The target is a cold-shock protein from Gammaproteobacteria.

Target sequence: MTEDQLVDTGFVNAYDSFKGYGFIRREKGRDVFFFYDDVEDVVNGIAMGDVVRFEVHEEPKGPRAYKVVRTG

Starting minibinder sequence: GPPRLTEEEVRRVGREIEGEVAAEFAMGSEAMRNLSNREFLLLVLRRQKERFETMYRGGEEAVRKLSELIERAEKAPPEELGAIAQEHRKLFQ

Modelled complex:
Amino acid sequence: MTEDQLVDTGFVNAYDSFKGYGFIRREKGRDVFFFYDDVEDVVNGIAMGDVVRFEVHEEPKGPRAYKVVRTG
Amino acid sequence: GPPRLTEEEVRRVGREIEGEVAAEFAMGSEAMRNLSNREFLLLVLRRQKERFETMYRGGEEAVRKLSELIERAEKAPPEELGAIAQEHRKLFQ
């Protein structure tokens, strides 16, 4: 009902730095696609294994992460 | 007629199109997933150029720059593709 119900967490399970996208592995649900431009305030960049918080949006091709923030 | 974009809107639309292509690639058919880095970069550049040429006004400078990047990406040795990709991303930042 609120934006907080669309928020999830996981870790970066795959990332292609040339193409600028990756996938986040969650405890429950499918891996979630993210695009580099939707990563907020990345101090050290995004890398394999980073723990993240994000908004998940269900899109026709599958779930997509927005407002991706590295936690930790 | 088609809407005229500001410079800021051109940058935002460019990034949106790139993300759209990336999503189609990553979550799309097996044929899409077999694209090389060169093929992926060209797909993005060409999709952006087509969209700016057909759906908007105000993107003429972006189209010119995208055309230049396409020519370079078609001919560059593989080791230079990364630099072209960085230049491409700066175009819309």

All structures and effects on binding described here are computed, and none has been tested by experiment.

The first mutant of the starting design is G19E/S67D. Binder G19, in helix 1, only grazes target F33, F35 and R64, while S67, in helix 4, has no consistent contact. For G19E/S67D, the model expects binding to fall sharply. It finds no reliable bound arrangement. A charged side chain may fit poorly so close to the target's aromatic rings, although the two swaps are not tested apart.

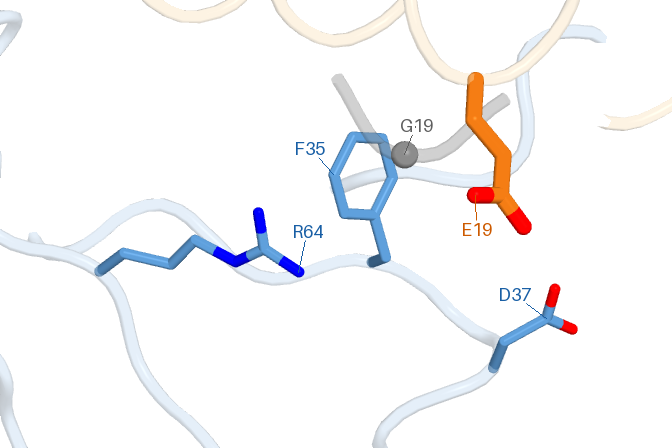
G19E beside target F35, D37 and R64, with the old side chain in gray, the new one in orange and the target's residues in blue. Throughout, dashed lines are the polar contacts of just the one model drawn; the discussion ignores those that don't recur across predictions.

R89L replaces a helix 5 arginine that hydrogen-bonds to the backbone of target F18 and rests against Y36. Against the target, R89L is predicted to make for a much worse binder. The complex is too uncertain to assign contacts, but leucine is shorter and its side chain cannot donate a hydrogen bond, which plausibly costs the binder an anchor.

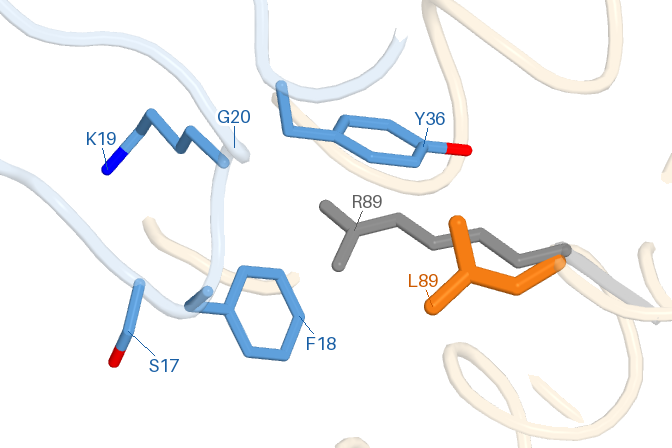
R89L, overlaid on the earlier pose, with target S17, F18, K19, G20 and Y36.

A26K alters a helix 1 alanine that sits against target Y21, F23 and F33. The predicted effect is strongly unfavorable, and the model cannot place the mutant with confidence. The three rings probably leave room for a methyl group but not for a long, charged chain.

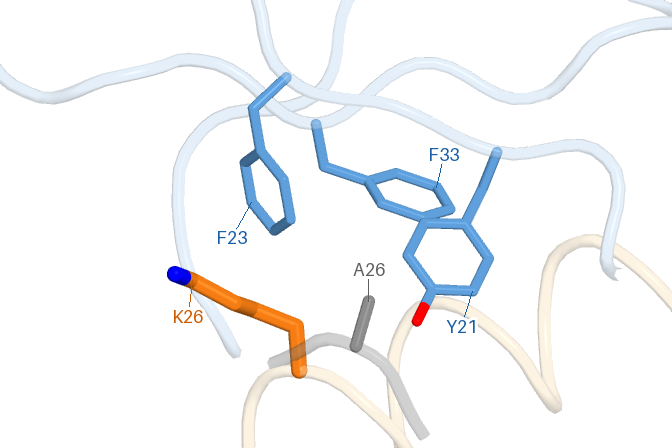
A26K, overlaid on the earlier pose, with target Y21, F23 and F33.

E18F exchanges a helix 1 glutamate that lies along target F35 and Y36 and hydrogen-bonds to the latter. For this swap, the model expects binding to drop steeply. No dependable pose emerges. Despite the aromatic neighbors, the site may prefer a flexible side chain with a polar tip to a rigid ring.

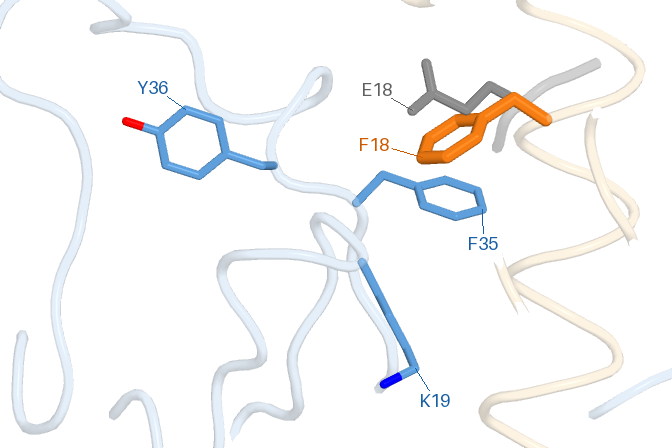
E18F with target K19, F35 and Y36.

S36A removes the hydroxyl from a loop serine that only brushes target K19. The swap makes for a far weaker binder in the model, with no clear docking. So faint a contact does not explain the loss, and an effect on the shape of the loop is only a possibility.

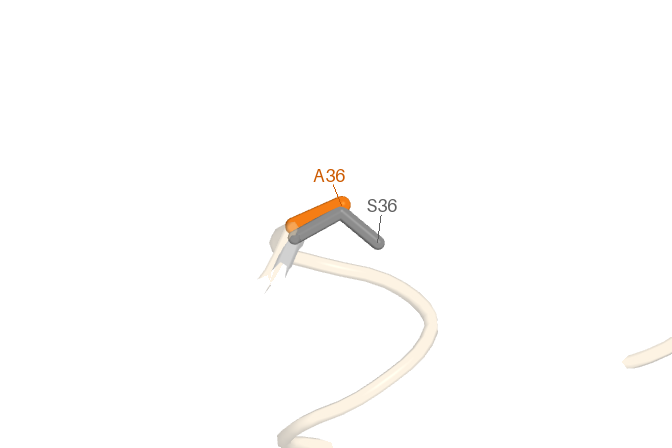
S36A, overlaid on the earlier pose, with no target residue near enough to draw.

A26I/F40Q changes both the alanine facing target Y21, F23 and F33 and a helix 3 phenylalanine that leans on target K19. The pair is computed to be highly unfavorable. Its contacts cannot be resolved: branched isoleucine may crowd the rings, glutamine may give the lysine too little nonpolar surface, or both.

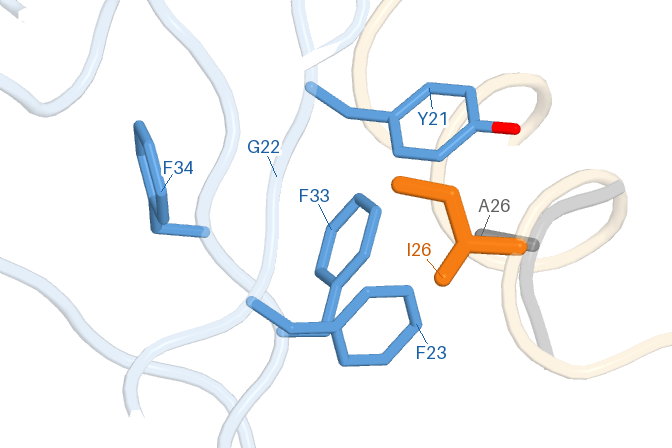
A26I, overlaid on the earlier pose, with target Y21, G22, F23, F33 and F34.

E24D shortens a helix 1 glutamate that touches target K61. For E24D, the model expects binding to rise, and this mutant replaces the starting design as the running best. Aspartate keeps the contact and adds a salt bridge to K61. Since the charge is unchanged, the gain probably comes from better placement of the carboxylate.

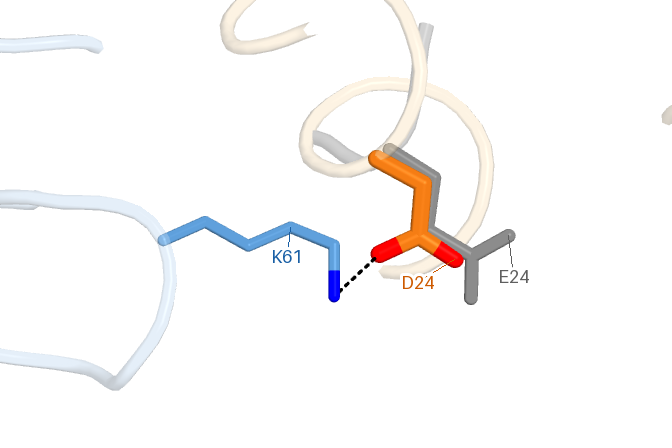
E24D with target K61.

On this background, A23Y/M27S replaces two helix 1 residues: an alanine touching target F33, and a methionine spanning target F23, F33, K61 and G62. Together the swaps are predicted to make for a much worse binder. The tyrosine reaches target F33, E59, K61 and R64 and hydrogen-bonds to the backbone of K61 and G62, but the serine merely skims K61, and binder E18 loses its hold on target Y36. The loss of methionine's nonpolar coverage may outweigh the new bonds, though neither swap is isolated.

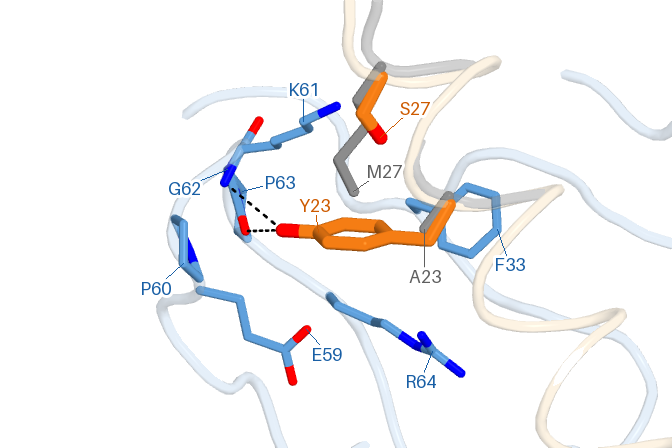
A23Y/M27S with target F33 and the stretch from E59 to R64.

A26I/N37Y again puts isoleucine against target Y21, F23 and F33, and also replaces a helix 3 asparagine that contacts target F18 and hydrogen-bonds to K19. The prediction is strongly unfavorable, without a trustworthy complex. Crowding at binder position 26 would fit the earlier mutants, but removing the asparagine could also contribute.

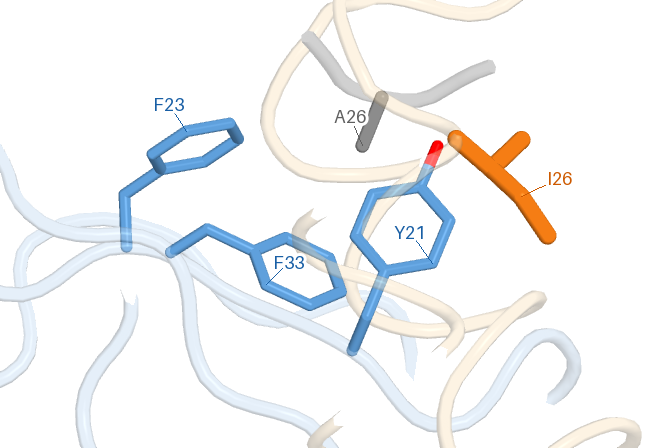
A26I, overlaid on the earlier pose, with target Y21, F23 and F33.

F40L changes only the phenylalanine that lies against target K19. Here the model expects binding to fall a long way, and it settles on no convincing pose. Leucine is also hydrophobic, so the position may need a broad, flat ring, either to support the lysine or to brace the binder itself.

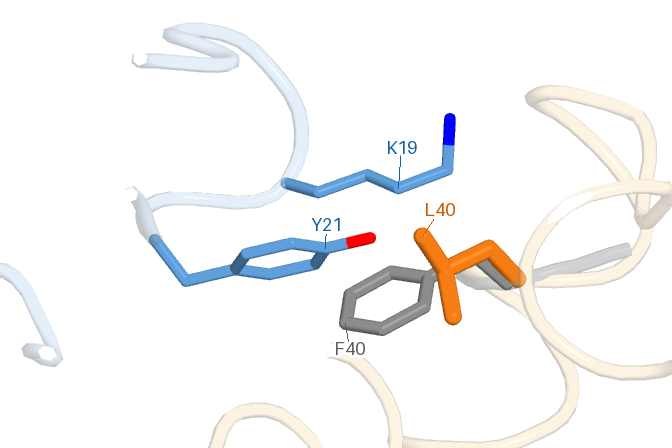
F40L, overlaid on the earlier pose, with target K19 and Y21.

E18L returns to the glutamate that contacts target F35 and hydrogen-bonds to Y36. Against the target, E18L makes for a far poorer predicted binder. Leucine keeps F35 but not Y36, and binder M27 parts from target G62. Taken with E18F, this suggests that a purely nonpolar side chain does not suit the position.

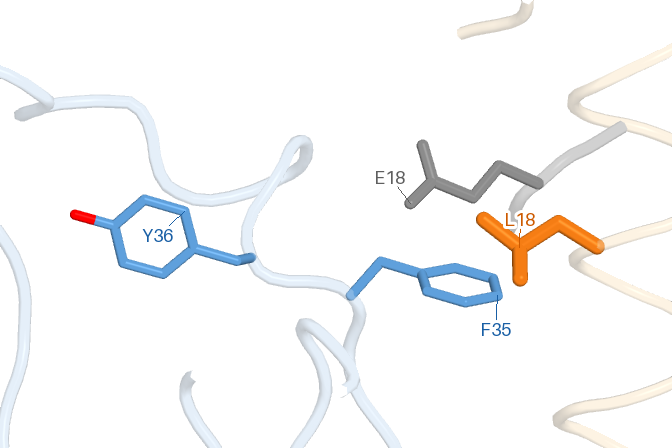
E18L with target F35 and Y36.

A23H/G82E replaces the alanine beside target F33 and a helix 5 glycine that scarcely meets target F18. The predicted effect is favorable, and both swaps join E24D in the running best. Histidine retains F33 and extends to target E59, K61 and R64, while binder M27 gives up target F33 and G62. The glutamate remains marginal to F18, so the histidine's wider reach is the likelier cause, although the pair does not establish it.

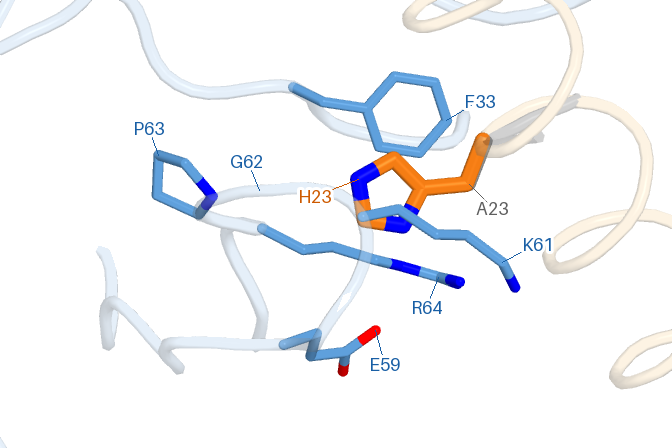
A23H with target F33, E59, K61, G62, P63 and R64.

G19I adds a branched side chain where glycine lightly touches target F33, F35 and R64. For G19I, the model expects binding to fall markedly. Isoleucine meets F35, and the backbone of binder L35 gains a hydrogen bond to target K19, but binder R15 and A22 lose their packing against target D37 and F33, respectively. Bulk here probably keeps helix 1 from seating closely, which would also fit G19E/S67D.

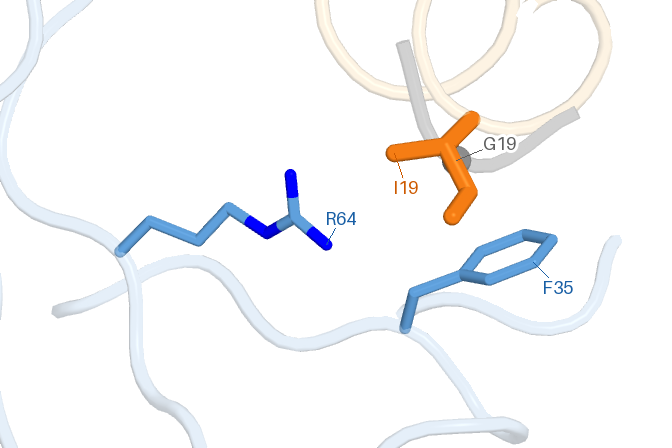
G19I with target F35 and R64.

L41M exchanges a helix 3 leucine that rests on target F18. It makes for an essentially unchanged binder in the prediction and is not carried forward. Methionine touches the same ring, presumably offering a comparable nonpolar surface.

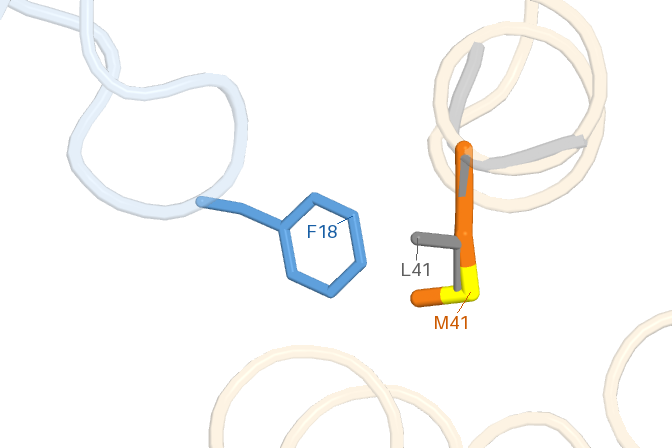
L41M with target F18.

S36Q/F40Y alters two neighbors of target K19, the serine that grazes it and the phenylalanine pressed against it. The pair has little computed effect, so the running best stands. Tyrosine keeps the lysine contact, consistent with a need for a ring, while glutamine makes no lasting contact. Binder A22 gains target Y21, and binder E18 loses target Y36, so that contact alone may not explain the glutamate's value. The contacts leave open why position 36 accepts glutamine here but not alanine earlier.

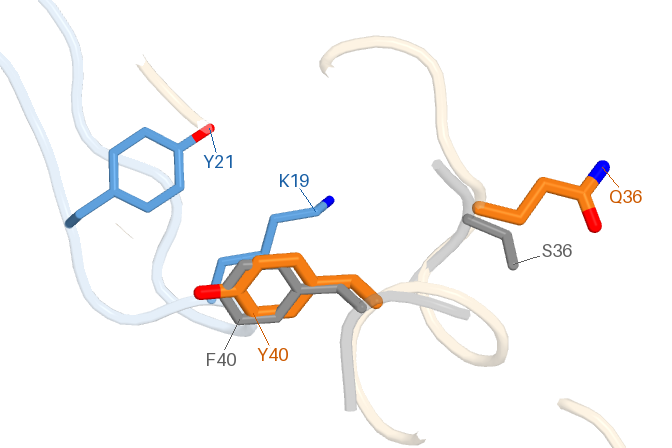
S36Q/F40Y with target K19 and Y21.

A26G removes the methyl group lodged against target Y21, F23 and F33. The model expects binding to fall sharply. Glycine is left in faint contact with Y21 and F23. Binder F25 loses target K19 and Y21, and binder E18 no longer lies against target Y36, although binder M32 now reaches Y21 and the L35 backbone bonds to K19. The methyl probably fills a small hollow, and glycine may also loosen the helix.

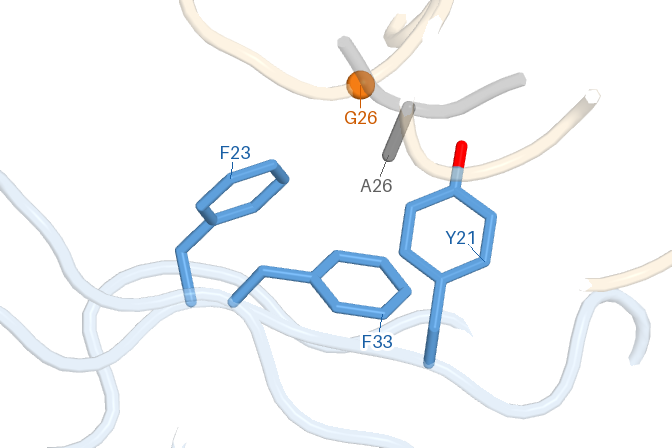
A26G with target Y21, F23 and F33.

F25V trims a helix 1 phenylalanine that contacts target K19 and Y21. Against the target, F25V is predicted to make for a better binder, and it is added to the running best. Valine keeps only Y21, which binder A22 now also touches, and target K19 trades its hydrogen bond with binder N37 for one with the backbone of binder L35. The smaller side chain may let the nearby helix and loop settle more closely.

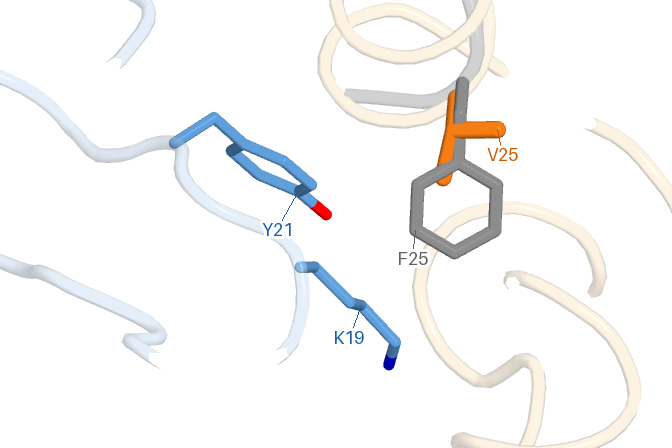
F25V with target K19 and Y21.

L41R/Q93R replaces the leucine on target F18 and the binder's terminal glutamine, which has no regular partner. The predicted effect is about neutral, and neither swap is kept. Binder R41 still lies against F18, probably through its aliphatic stem, and R93 only brushes target Y36. Binder R89 gains hydrogen bonds to target Y36 and the K19 backbone but loses one to the S17 backbone, while binder E18 releases Y36. These changes may roughly cancel.

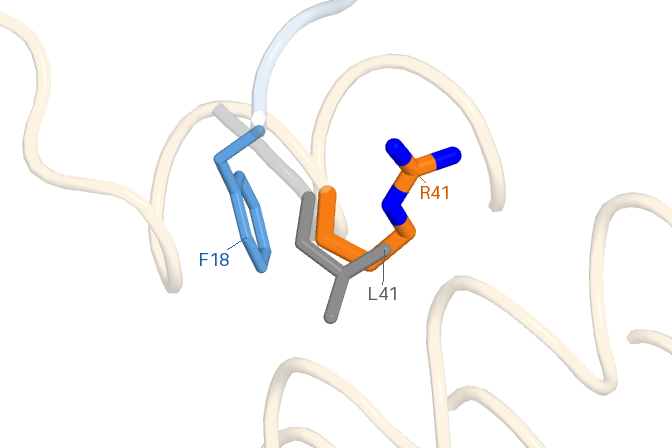
L41R with target F18.

A26W puts tryptophan in place of the alanine contacting target Y21, F23 and F33. For A26W, the model expects binding to drop steeply. The indole touches F23 and F33 but not Y21. Target K61 loses its packing with binder D24 and its hydrogen bond to the backbone of binder E20, and binder M27 leaves target F23. The large ring seems to wedge the surfaces apart.

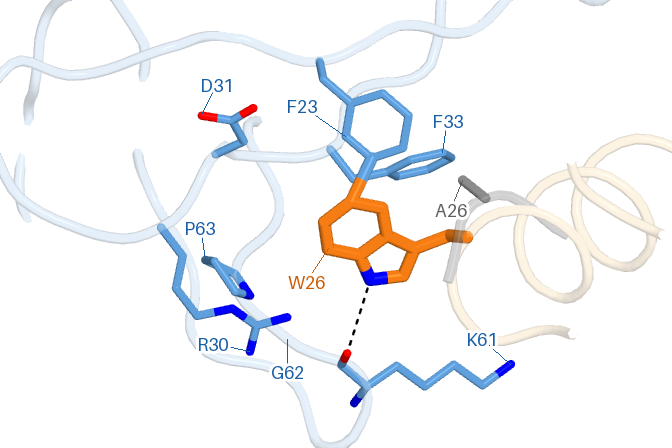
A26W with target F23, R30, D31, F33, K61, G62 and P63.

The best design overall is E24D/A23H/G82E/F25V, which has a confidently modeled interface and is predicted to bind far better than the starting design.

Its sequence: GPPRLTEEEVRRVGREIEGEVAHDVAMGSEAMRNLSNREFLLLVLRRQKERFETMYRGGEEAVRKLSELIERAEKAPPEELEAIAQEHRKLFQ

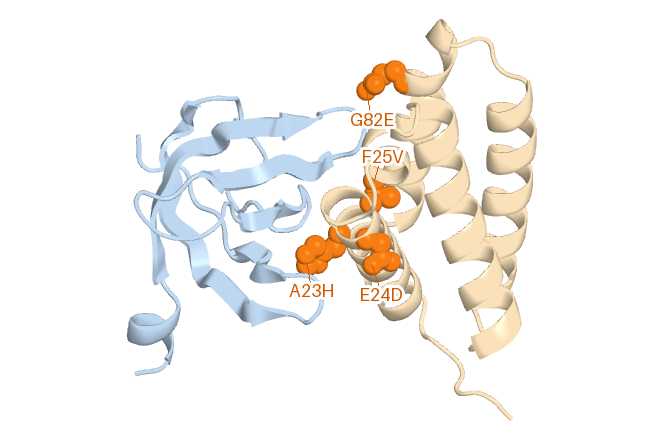
The final complex, with the target in pale blue, the binder in pale orange and the side chains that differ from the start as orange spheres.

The predictions favor a binder that lays helix 1 closely across the aromatic face formed by target Y21, F23, F33 and F35. On the binder, this calls for small residues: glycine at 19, alanine at 26 and, though never varied, alanine at 22. Position 26 appears especially strict, since glycine, lysine and tryptophan each fare far worse on their own. Valine is preferred to phenylalanine at 25, and methionine at 27 covers target F23 and K61. Toward K61, the model favors aspartate at 24 for its salt bridge and histidine at 23, the latter tested only alongside G82E. Further along the helix, binder R15 pairs with target D37, and glutamate at 18 lies against target F35 and Y36.

A second patch surrounds target F18 and K19. Here the predictions favor an aromatic ring at binder position 40, a side chain with a nonpolar stretch at 41, and arginine at 89 to bond with the target backbone, while binder N37, L81 and A85 complete the packing around F18. They argue against adding bulk at 19, changing A26 in either direction, placing nonpolar residues at 18, using leucine at 40 or 89, and reducing S36 to alanine.